Researcher: A phenylalanine sits between two glycines in a loop of our target, a TlpA family protein disulfide reductase from Gammaproteobacteria. We have an 80-residue minibinder for that site.

Target sequence: MVTFKNCKALCVTIAFVAAISSCDSASTGNSAVHGPQFGQQLNAQGINALGDTVSLADFAGRPVWVDYAAEWCAACTPQSATIHSLSSAYKGDVVFVTVMTSEPAGFGHPATQATAQRWAERTSLDPARVVTADFSSMTLPQHALFAPDGTEIFRHTGSLSAAEIRAALKRL

Starting binder: MNWKEALAQLRDIMEYHVRERIEEDRRNPEKAERGLTPKERAAVRRMLEILLKKLSPEDRKKLEREFEELMRELDRRLRQ

Backbone model:
Amino acid sequence: MVTFKNCKALCVTIAFVAAISSCDSASTGNSAVHGPQFGQQLNAQGINALGDTVSLADFAGRPVWVDYAAEWCAACTPQSATIHSLSSAYKGDVVFVTVMTSEPAGFGHPATQATAQRWAERTSLDPARVVTADFSSMTLPQHALFAPDGTEIFRHTGSLSAAEIRAALKRL
Amino acid sequence: MNWKEALAQLRDIMEYHVRERIEEDRRNPEKAERGLTPKERAAVRRMLEILLKKLSPEDRKKLEREFEELMRELDRRLRQ
């Protein structure tokens, strides 16, 4: 189990390990990624717009704000502008990650690496922080906040204003 | 979630899909089908079922009514 600062609660984790530097842990470098949805468990893996395997465990020791978006989600475009502005304002303090979402019925719009590439380009979000994973939902946008120890301390379905996100960040 | 939010979510992905299909039909007119295909209708039904589970019984009836109107609207656009 890999956690943000050893979450001691009943964390449900997937034993997938993202490739990381040699500083804190070994990376397996596996090309196949399986398991529960990214952003619901610390070890769930995804692929970012640059093609790198990532997980929330890669950000251990830092708070992480996750927003969930999709190209088909009209409200997600203005939400991503808010996320972009906050990611700049909180640089060094909070890691912002965007998860690209597949529609859950298999309608033919899965989130792929190309989806993450287009989203990063459209929104100017850091392509290393726009991730596609095995995540699907019809209810977007969504948000989650993880404390530096990996504990989920906030979750919300629906749009949030910058003020609302700042207020949630005070939980840290 | 209320029925208006559910309808907005459904409309969002369907509008995106219809735009993508109109562009694909332009690029490949020999394979273009008229209206919503059976495969597309099945996918929309699956999405509707997912959203209905999130709603009160009253809101389910509202969403089902509005869904039929949305389907007719989208089908007409794909027949043009």
């Amino acid at each position: 189990m890999v956690t943000f600062k050893n979450c001691k609660a009943l964390c449900v984790t997937i034993a997938f390990v993202a490739a990381i530097s040699s500083c804190d842990s070994a990376s397996t470098g596996n090309s196949a990624v399986h398991g529960p949805q990214f952003g619901q468990q610390l070890n769930a893996q995804g692929i970012n717009a640059l093609g790198d395997t990532v997980s929330l465990a890669d950000f251990a020791g830092r708070p992480v704000w996750v927003d969930y978006a999709a190209e088909w989600c009209a409200a997600c475009t203005p939400q991503s502008a808010t996320i972009h502005s906050l990611s700049s304002a909180y640089k060094g303090d909070v890691v912002f990650v965007t998860v690209m979402t597949s529609e859950p019925a298999g309608f033919g719009h899965p989130a792929t690496q190309a989806t993450a590439q287009r989203w990063a380009e459209r929104t100017s979000l850091d392509p290393a922080r726009v991730v596609t994973a095995d995540f699907s939902s019809m209810t977007l946008p969504q948000h989650a906040l993880f404390a530096p120890d990996g504990t989920e301390i906030f979750r919300h379905t629906g749009s949030l204003s910058a003020a609302e996100i700042r207020a949630a960040l005070k939980r840290l | 979630m209320n029925w208006k939010e559910a309808l907005a979510q459904l409309r969002d992905i369907m509008e995106y899909h219809v735009r993508e299909r109109i562009e694909e039909d332009r690029r490949n007119p020999e394979k273009a089908e008229r209206g919503l295909t059976p495969k597309e209708r099945a996918a929309v039904r699956r999405m509707l079922e997912i959203l209905l589970k999130k709603l009160s019984p009253e809101d389910r009836k509202k969403l089902e009514r509005e869904f039929e109107e949305l389907m007719r609207e989208l089908d007409r656009r794909l027949r043009q």

How do they meet?

Modeller: Every structure and effect here comes from prediction, and none from a binding measurement. That phenylalanine is the target's F107, and both binder helices reach it. Helix 1 also meets the target's E71, W72, A74 and H109, while helix 2 runs past its A105, M138 and T139. Each mutant is compared with the reference, the best design so far, beginning with this one.

Researcher: What does L10->R do in the binder's helix 1?

Modeller: Predicted binding is reduced. Leucine grazes the target's M138, whereas arginine finds no lasting partner. The binder's Q9 gains contact with W72, but its D12 loses A74 and its R46 loses side-chain packing with A105. A long, charged residue may fit poorly beside a greasy methionine.

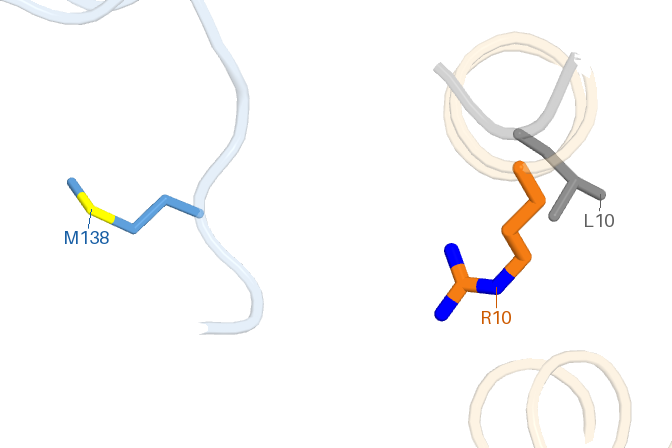
L10->R beside the target's M138, with the old side chain gray, the new one orange and target residues blue. Each close-up shows one of several predicted models, with close polar atoms joined by dashes; a bond that most other predictions lack is treated as absent in the text.

Researcher: And A43->M, in helix 2?

Modeller: That swap is predicted to be harmful. Alanine rests against the target's F107. Methionine keeps that contact and adds G106, but the binder's H17 stops packing against H109. The extra bulk perhaps nudges the target loop out of its fit.

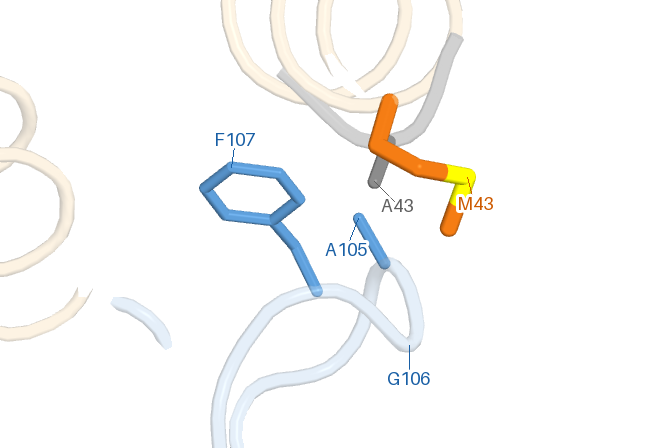
A43->M with the target's A105, G106 and F107.

Researcher: What about reversing a charge in helix 2 with K54->D?

Modeller: Predicted binding is essentially unchanged. Lysine lies against the target's T139, and the shorter aspartate makes no consistent contact, so that interaction seems to contribute little. The reference keeps K54.

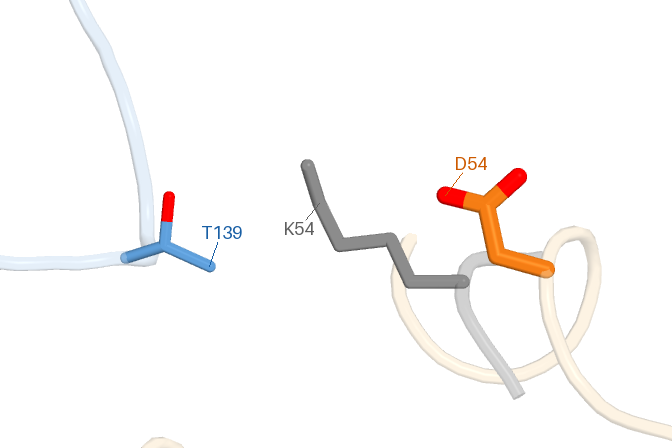
K54->D near the target's T139.

Researcher: How does D12->Q fare in helix 1?

Modeller: It reduces predicted binding. Aspartate both hydrogen-bonds to the backbone of the target's A74 and nestles against that residue. Glutamine keeps only the bond, and the binder's Q9 loses its own bond to the L140 backbone. A short, charged side chain may suit this spot better than a longer, neutral one.

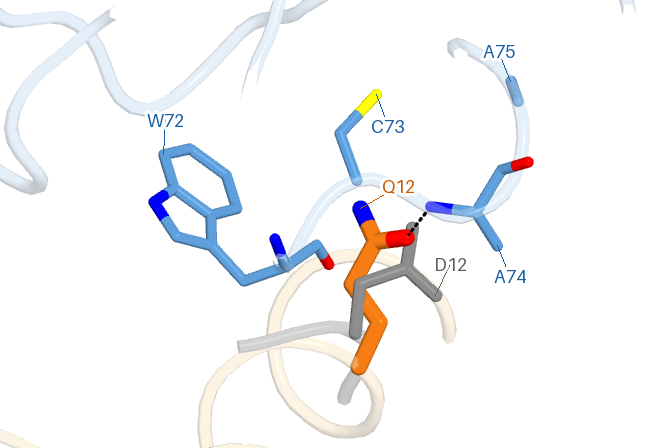
D12->Q with the target's W72, C73, A74 and A75.

Researcher: Suppose helix 2 takes L51->M.

Modeller: The swap is predicted to be helpful. Leucine touches the target's M138, and methionine reaches T139 as well. Still hydrophobic, but unbranched and more flexible, it probably adapts better to that surface. This mutant becomes the reference.

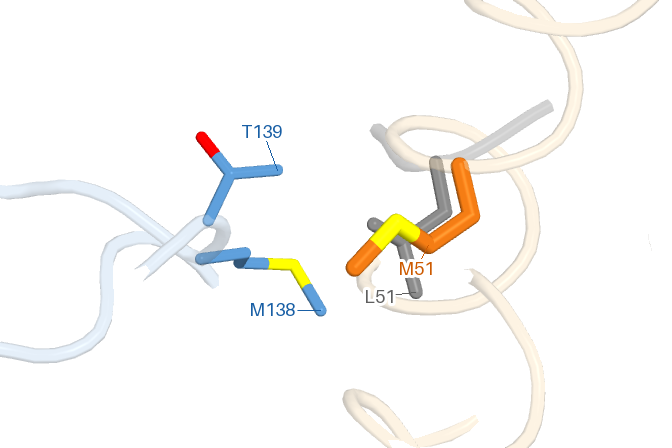
L51->M against the target's M138 and T139.

Researcher: What happens with E40->S, early in helix 2?

Modeller: Predicted binding is greatly reduced. In the reference, glutamate lies against the target's F107; with serine, the binder cannot be placed reliably at all. Glutamate's methylene groups can cover part of an aromatic ring, and it favors a helix more than serine does. Either loss could matter.

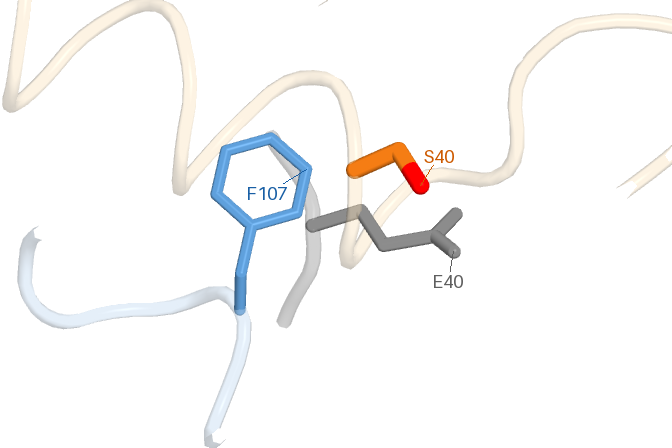
E40->S beside the target's F107.

Researcher: And Y16->K in helix 1?

Modeller: That is predicted to be very harmful. Tyrosine hydrogen-bonds to the target's E71 and leans on E71, W72 and H109. The lysine mutant has no trustworthy bound arrangement. Although lysine could in principle pair with E71, it lacks the flat ring that appears to fit among these residues.

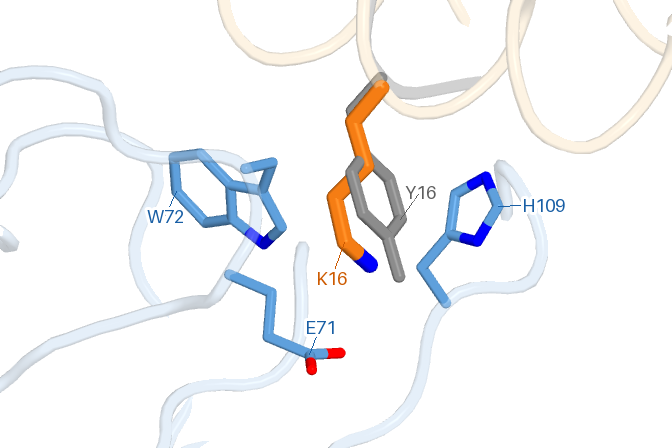
Y16->K, laid onto the earlier design's pose, with the target's E71, W72 and H109.

Researcher: Next door, what comes of H17->Y?

Modeller: Predicted binding is improved. Histidine contacts the target's F107 and H109 and hydrogen-bonds to H109. Tyrosine keeps both neighbors, adds W72 and G108, and bonds to the H109 backbone. The larger ring seems to bridge the target's two aromatic-bearing loops.

Elsewhere in the binder, E20 gains a hydrogen bond to H109 and L36 reaches F107, while I13 loses F107, Y16 loses H109 and M51 loses T139. The reference now carries both M51 and Y17.

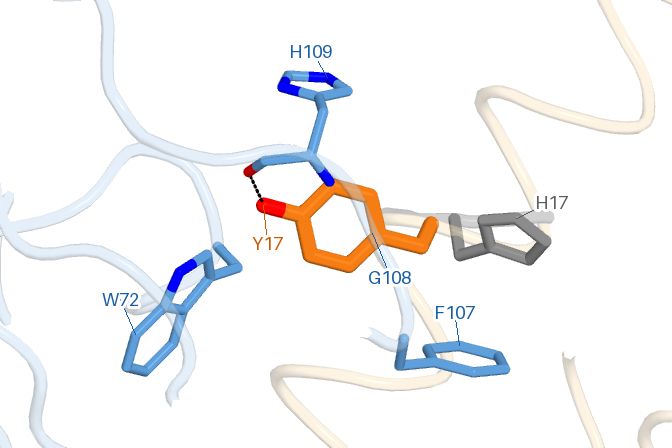
H17->Y among the target's W72, F107, G108 and H109.

Researcher: On that background, what does A43->I do in helix 2?

Modeller: It is predicted to be strongly harmful. Where alanine meets just the target's F107, isoleucine also touches A105 and G106. The binder's M51 regains T139, but its Y17 loses packing with W72 and H109, and its L36 loses F107. As with methionine here, a larger residue gains local contacts while position 17 gives some up, which suggests there is little room.

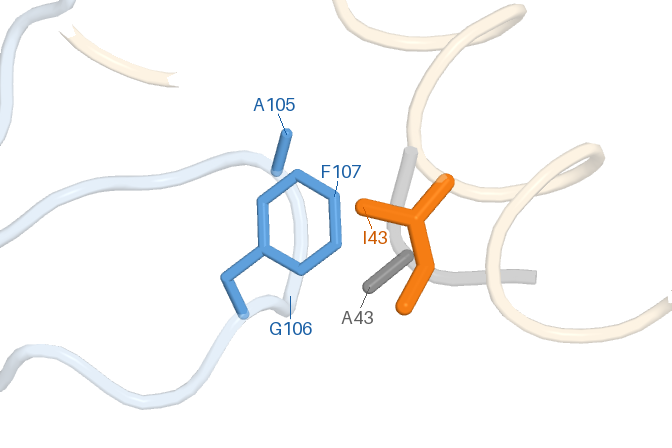
A43->I with the target's A105, G106 and F107.

Researcher: What about R46->Y, a turn further along?

Modeller: Predicted binding is sharply reduced. Arginine hydrogen-bonds to the backbone of the target's A105, and with tyrosine the docking becomes uncertain. A flexible arm ending in hydrogen-bond donors suits a backbone carbonyl, and a stiff ring probably cannot offer the same geometry.

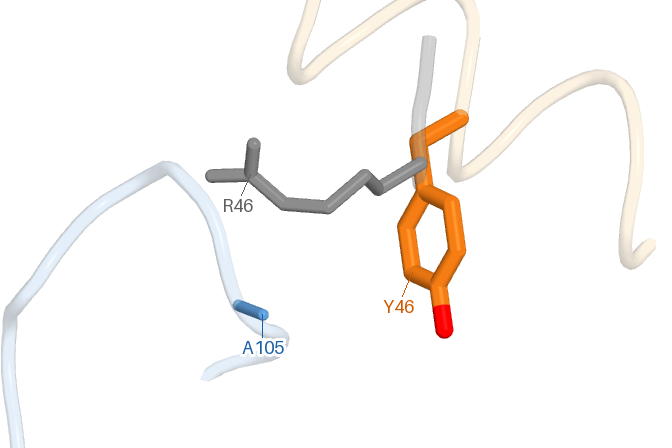
R46->Y near the target's A105.

Researcher: Back in helix 1, how does L10->F compare?

Modeller: The swap is predicted to be harmful. Leucine sits against the target's M138 in this reference, but phenylalanine keeps no regular contact with the target. Since arginine also fares worse, the position may need leucine's size and shape, and hydrophobicity alone does not seem enough.

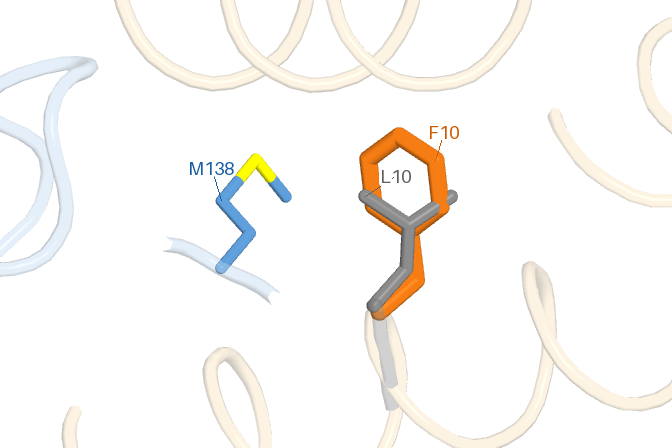
L10->F beside the target's M138.

Researcher: I50->L exchanges one isomer for another in helix 2. What follows?

Modeller: Predicted binding is reduced by a wide margin. Isoleucine contacts the target's M138, and leucine keeps that and adds A105. Over on helix 1, the binder's D12 loses its bond to the A74 backbone. Moving the branch point might alter how the binder sits, but the contacts do not readily explain so large an effect.

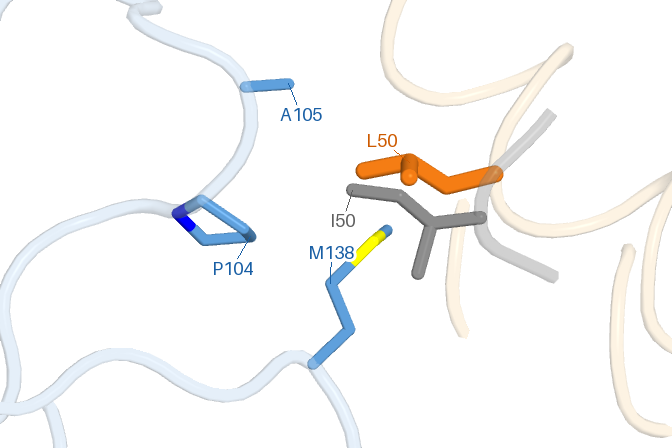
I50->L with the target's P104, A105 and M138.

Researcher: And Y17->I in helix 1?

Modeller: That one is predicted to be highly harmful. Of tyrosine's target partners, W72, F107, G108 and H109, isoleucine retains only F107, and the backbone hydrogen bond goes. The binder shifts: its D12, M47 and I50 gain packing with A74, W72 and S137 respectively, while its I13 loses E103 and M138 and its M14 loses F107. Histidine and tyrosine both provide a ring and a hydrogen bond, which this position seems to need.

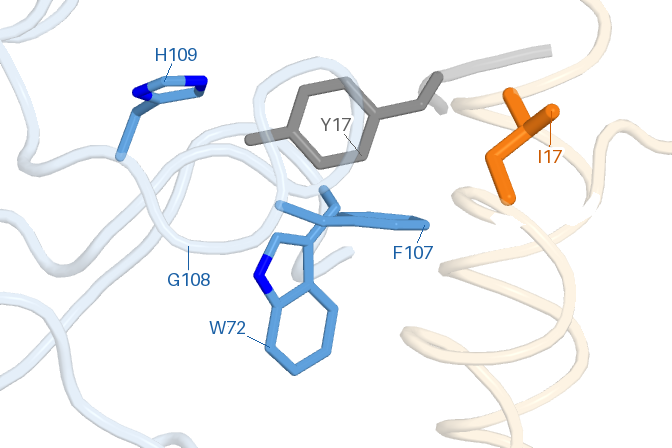
Y17->I among the target's W72, F107, G108 and H109.

Researcher: What does D12->P do to the same helix?

Modeller: Predicted binding is severely reduced. Aspartate bonds to the backbone of the target's A74, and the proline mutant has no dependable position on the target. Proline cannot supply that side-chain bond and tends to kink a helix. Glutamine retains both the bond and a helix-friendly backbone, which may be why it costs less.

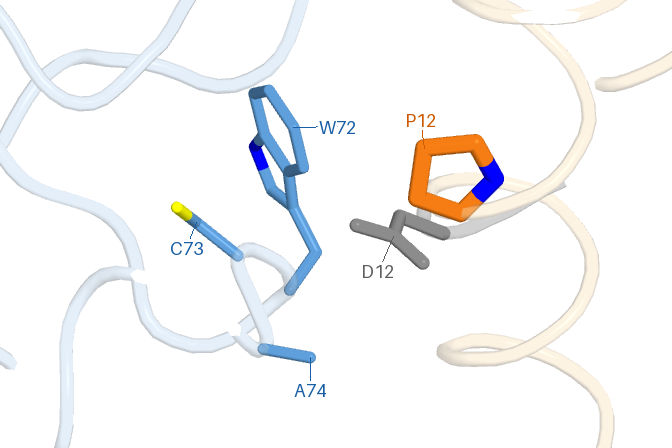
D12->P with the target's W72, C73 and A74.

Researcher: How about Q9->M, a turn earlier?

Modeller: It is predicted to be very harmful. In this reference, glutamine only brushes the target's M138, T139 and L140, yet with methionine no credible complex emerges. Those faint contacts do not account for it. Glutamine does bond to the L140 backbone in the starting design, so its polar tip may have a role.

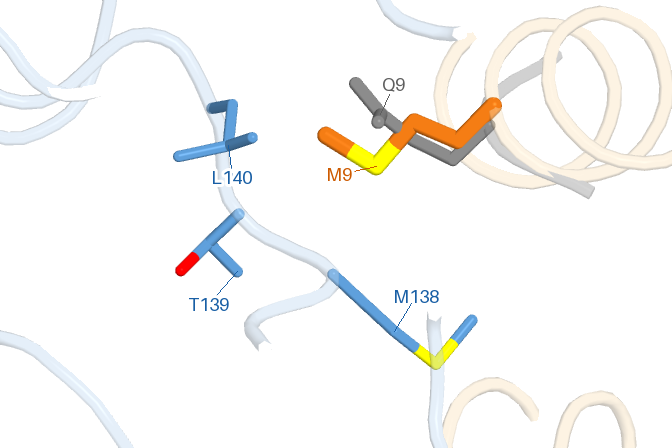
Q9->M near the target's M138, T139 and L140.

Researcher: And M14->L, also in helix 1?

Modeller: Predicted binding is much reduced. Methionine lies against the target's F107, and with leucine the binder's placement is in doubt. Sulfur interacts well with aromatic rings, and an unbranched chain can bend around them. Leucine may be too short or bulky for that fit.

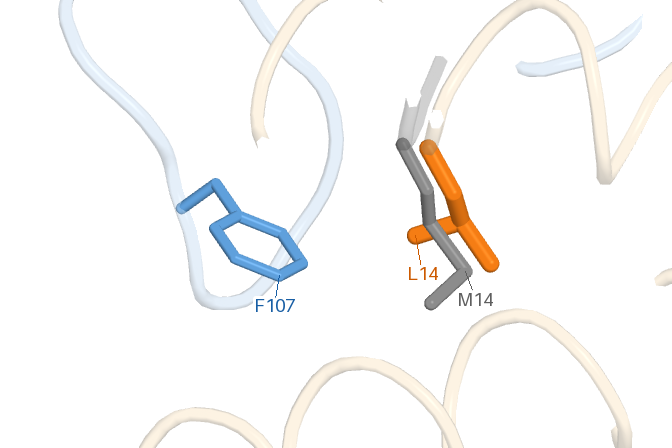
M14->L beside the target's F107.

Researcher: What if helix 1 loses a charge through E20->Q?

Modeller: The swap is predicted to be strongly harmful. Glutamate hydrogen-bonds to the target's H109, whereas the glutamine mutant yields no well-defined complex. The two are nearly the same shape, so the charge is the likely difference, acting either on the histidine or within the binder.

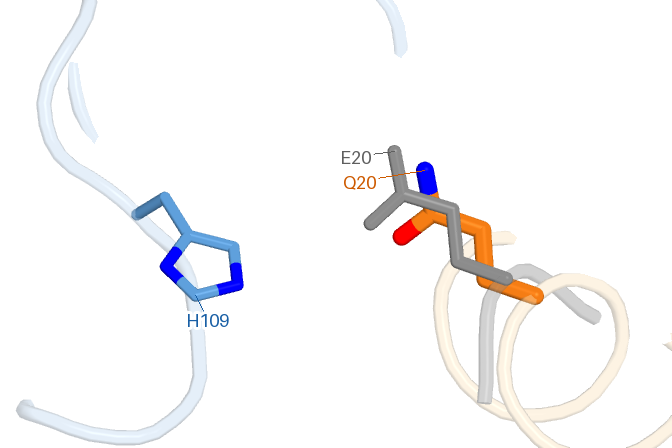
E20->Q near the target's H109.

Researcher: What does V44->F do in helix 2?

Modeller: It reduces predicted binding. Valine touches the target's F107, but phenylalanine holds no stable contact with the target. The binder's I50 gains A105 and its M51 gains T139, while its I13 loses M138, its M14 loses F107 and its Y16 loses the bond to E71. The ring is probably too large for the space around F107.

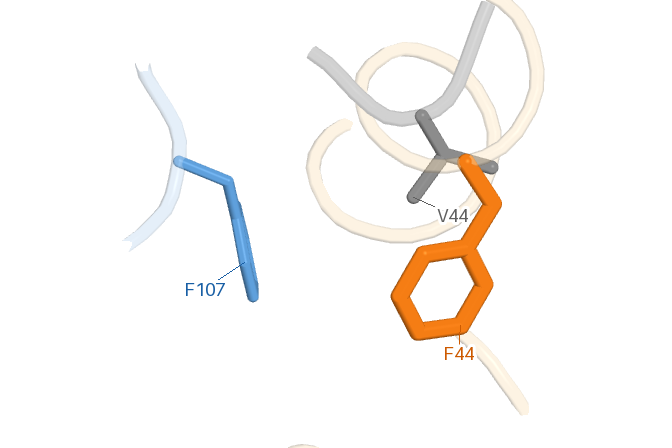
V44->F beside the target's F107.

Researcher: Which design comes out best overall?

Modeller: The one carrying L51->M and H17->Y. Its predicted binding is greatly improved over the start, and its interface is modelled with confidence.

Final binder: MNWKEALAQLRDIMEYYVRERIEEDRRNPEKAERGLTPKERAAVRRMLEIMLKKLSPEDRKKLEREFEELMRELDRRLRQ

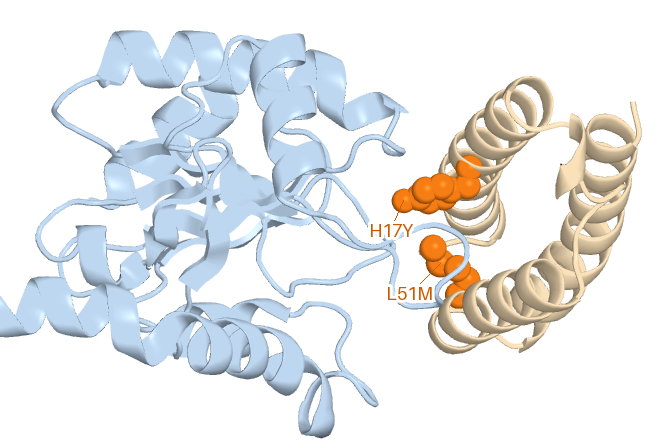
The whole final complex, with the target pale blue, the binder pale orange and the side chains changed by L51->M and H17->Y as orange spheres.

Researcher: So what does this target want from a binder?

Modeller: The predictions favor a close-fitting pocket for the target's F107, lined by the binder's M14, Y17, L36, E40, A43, V44 and M47. That means flexible methionine at 14, a long side chain at 40 and small ones at 43 and 44. Tyrosines at 16 and 17 combine ring contacts around the target's W72 with hydrogen bonds to its E71 and the H109 backbone.

Around the target's M138, they favor nonpolar residues of particular shapes: leucine at 10, isoleucine at 50 and methionine at 51, alongside the untested I13 and M47. The preferred polar contacts are the binder's D12 to the A74 backbone, R46 to the A105 backbone and E20 to H109. Q9 is worth keeping, though the reason is unclear, while position 54 accepts either charge tried.

The predictions argue against extra bulk at 43 or 44, proline at 12, and removing the ring at 16 or 17. Even conservative swaps at 14, 20 and 50 are costly, and a new local contact is no sign of improved predicted binding when others are lost across the interface.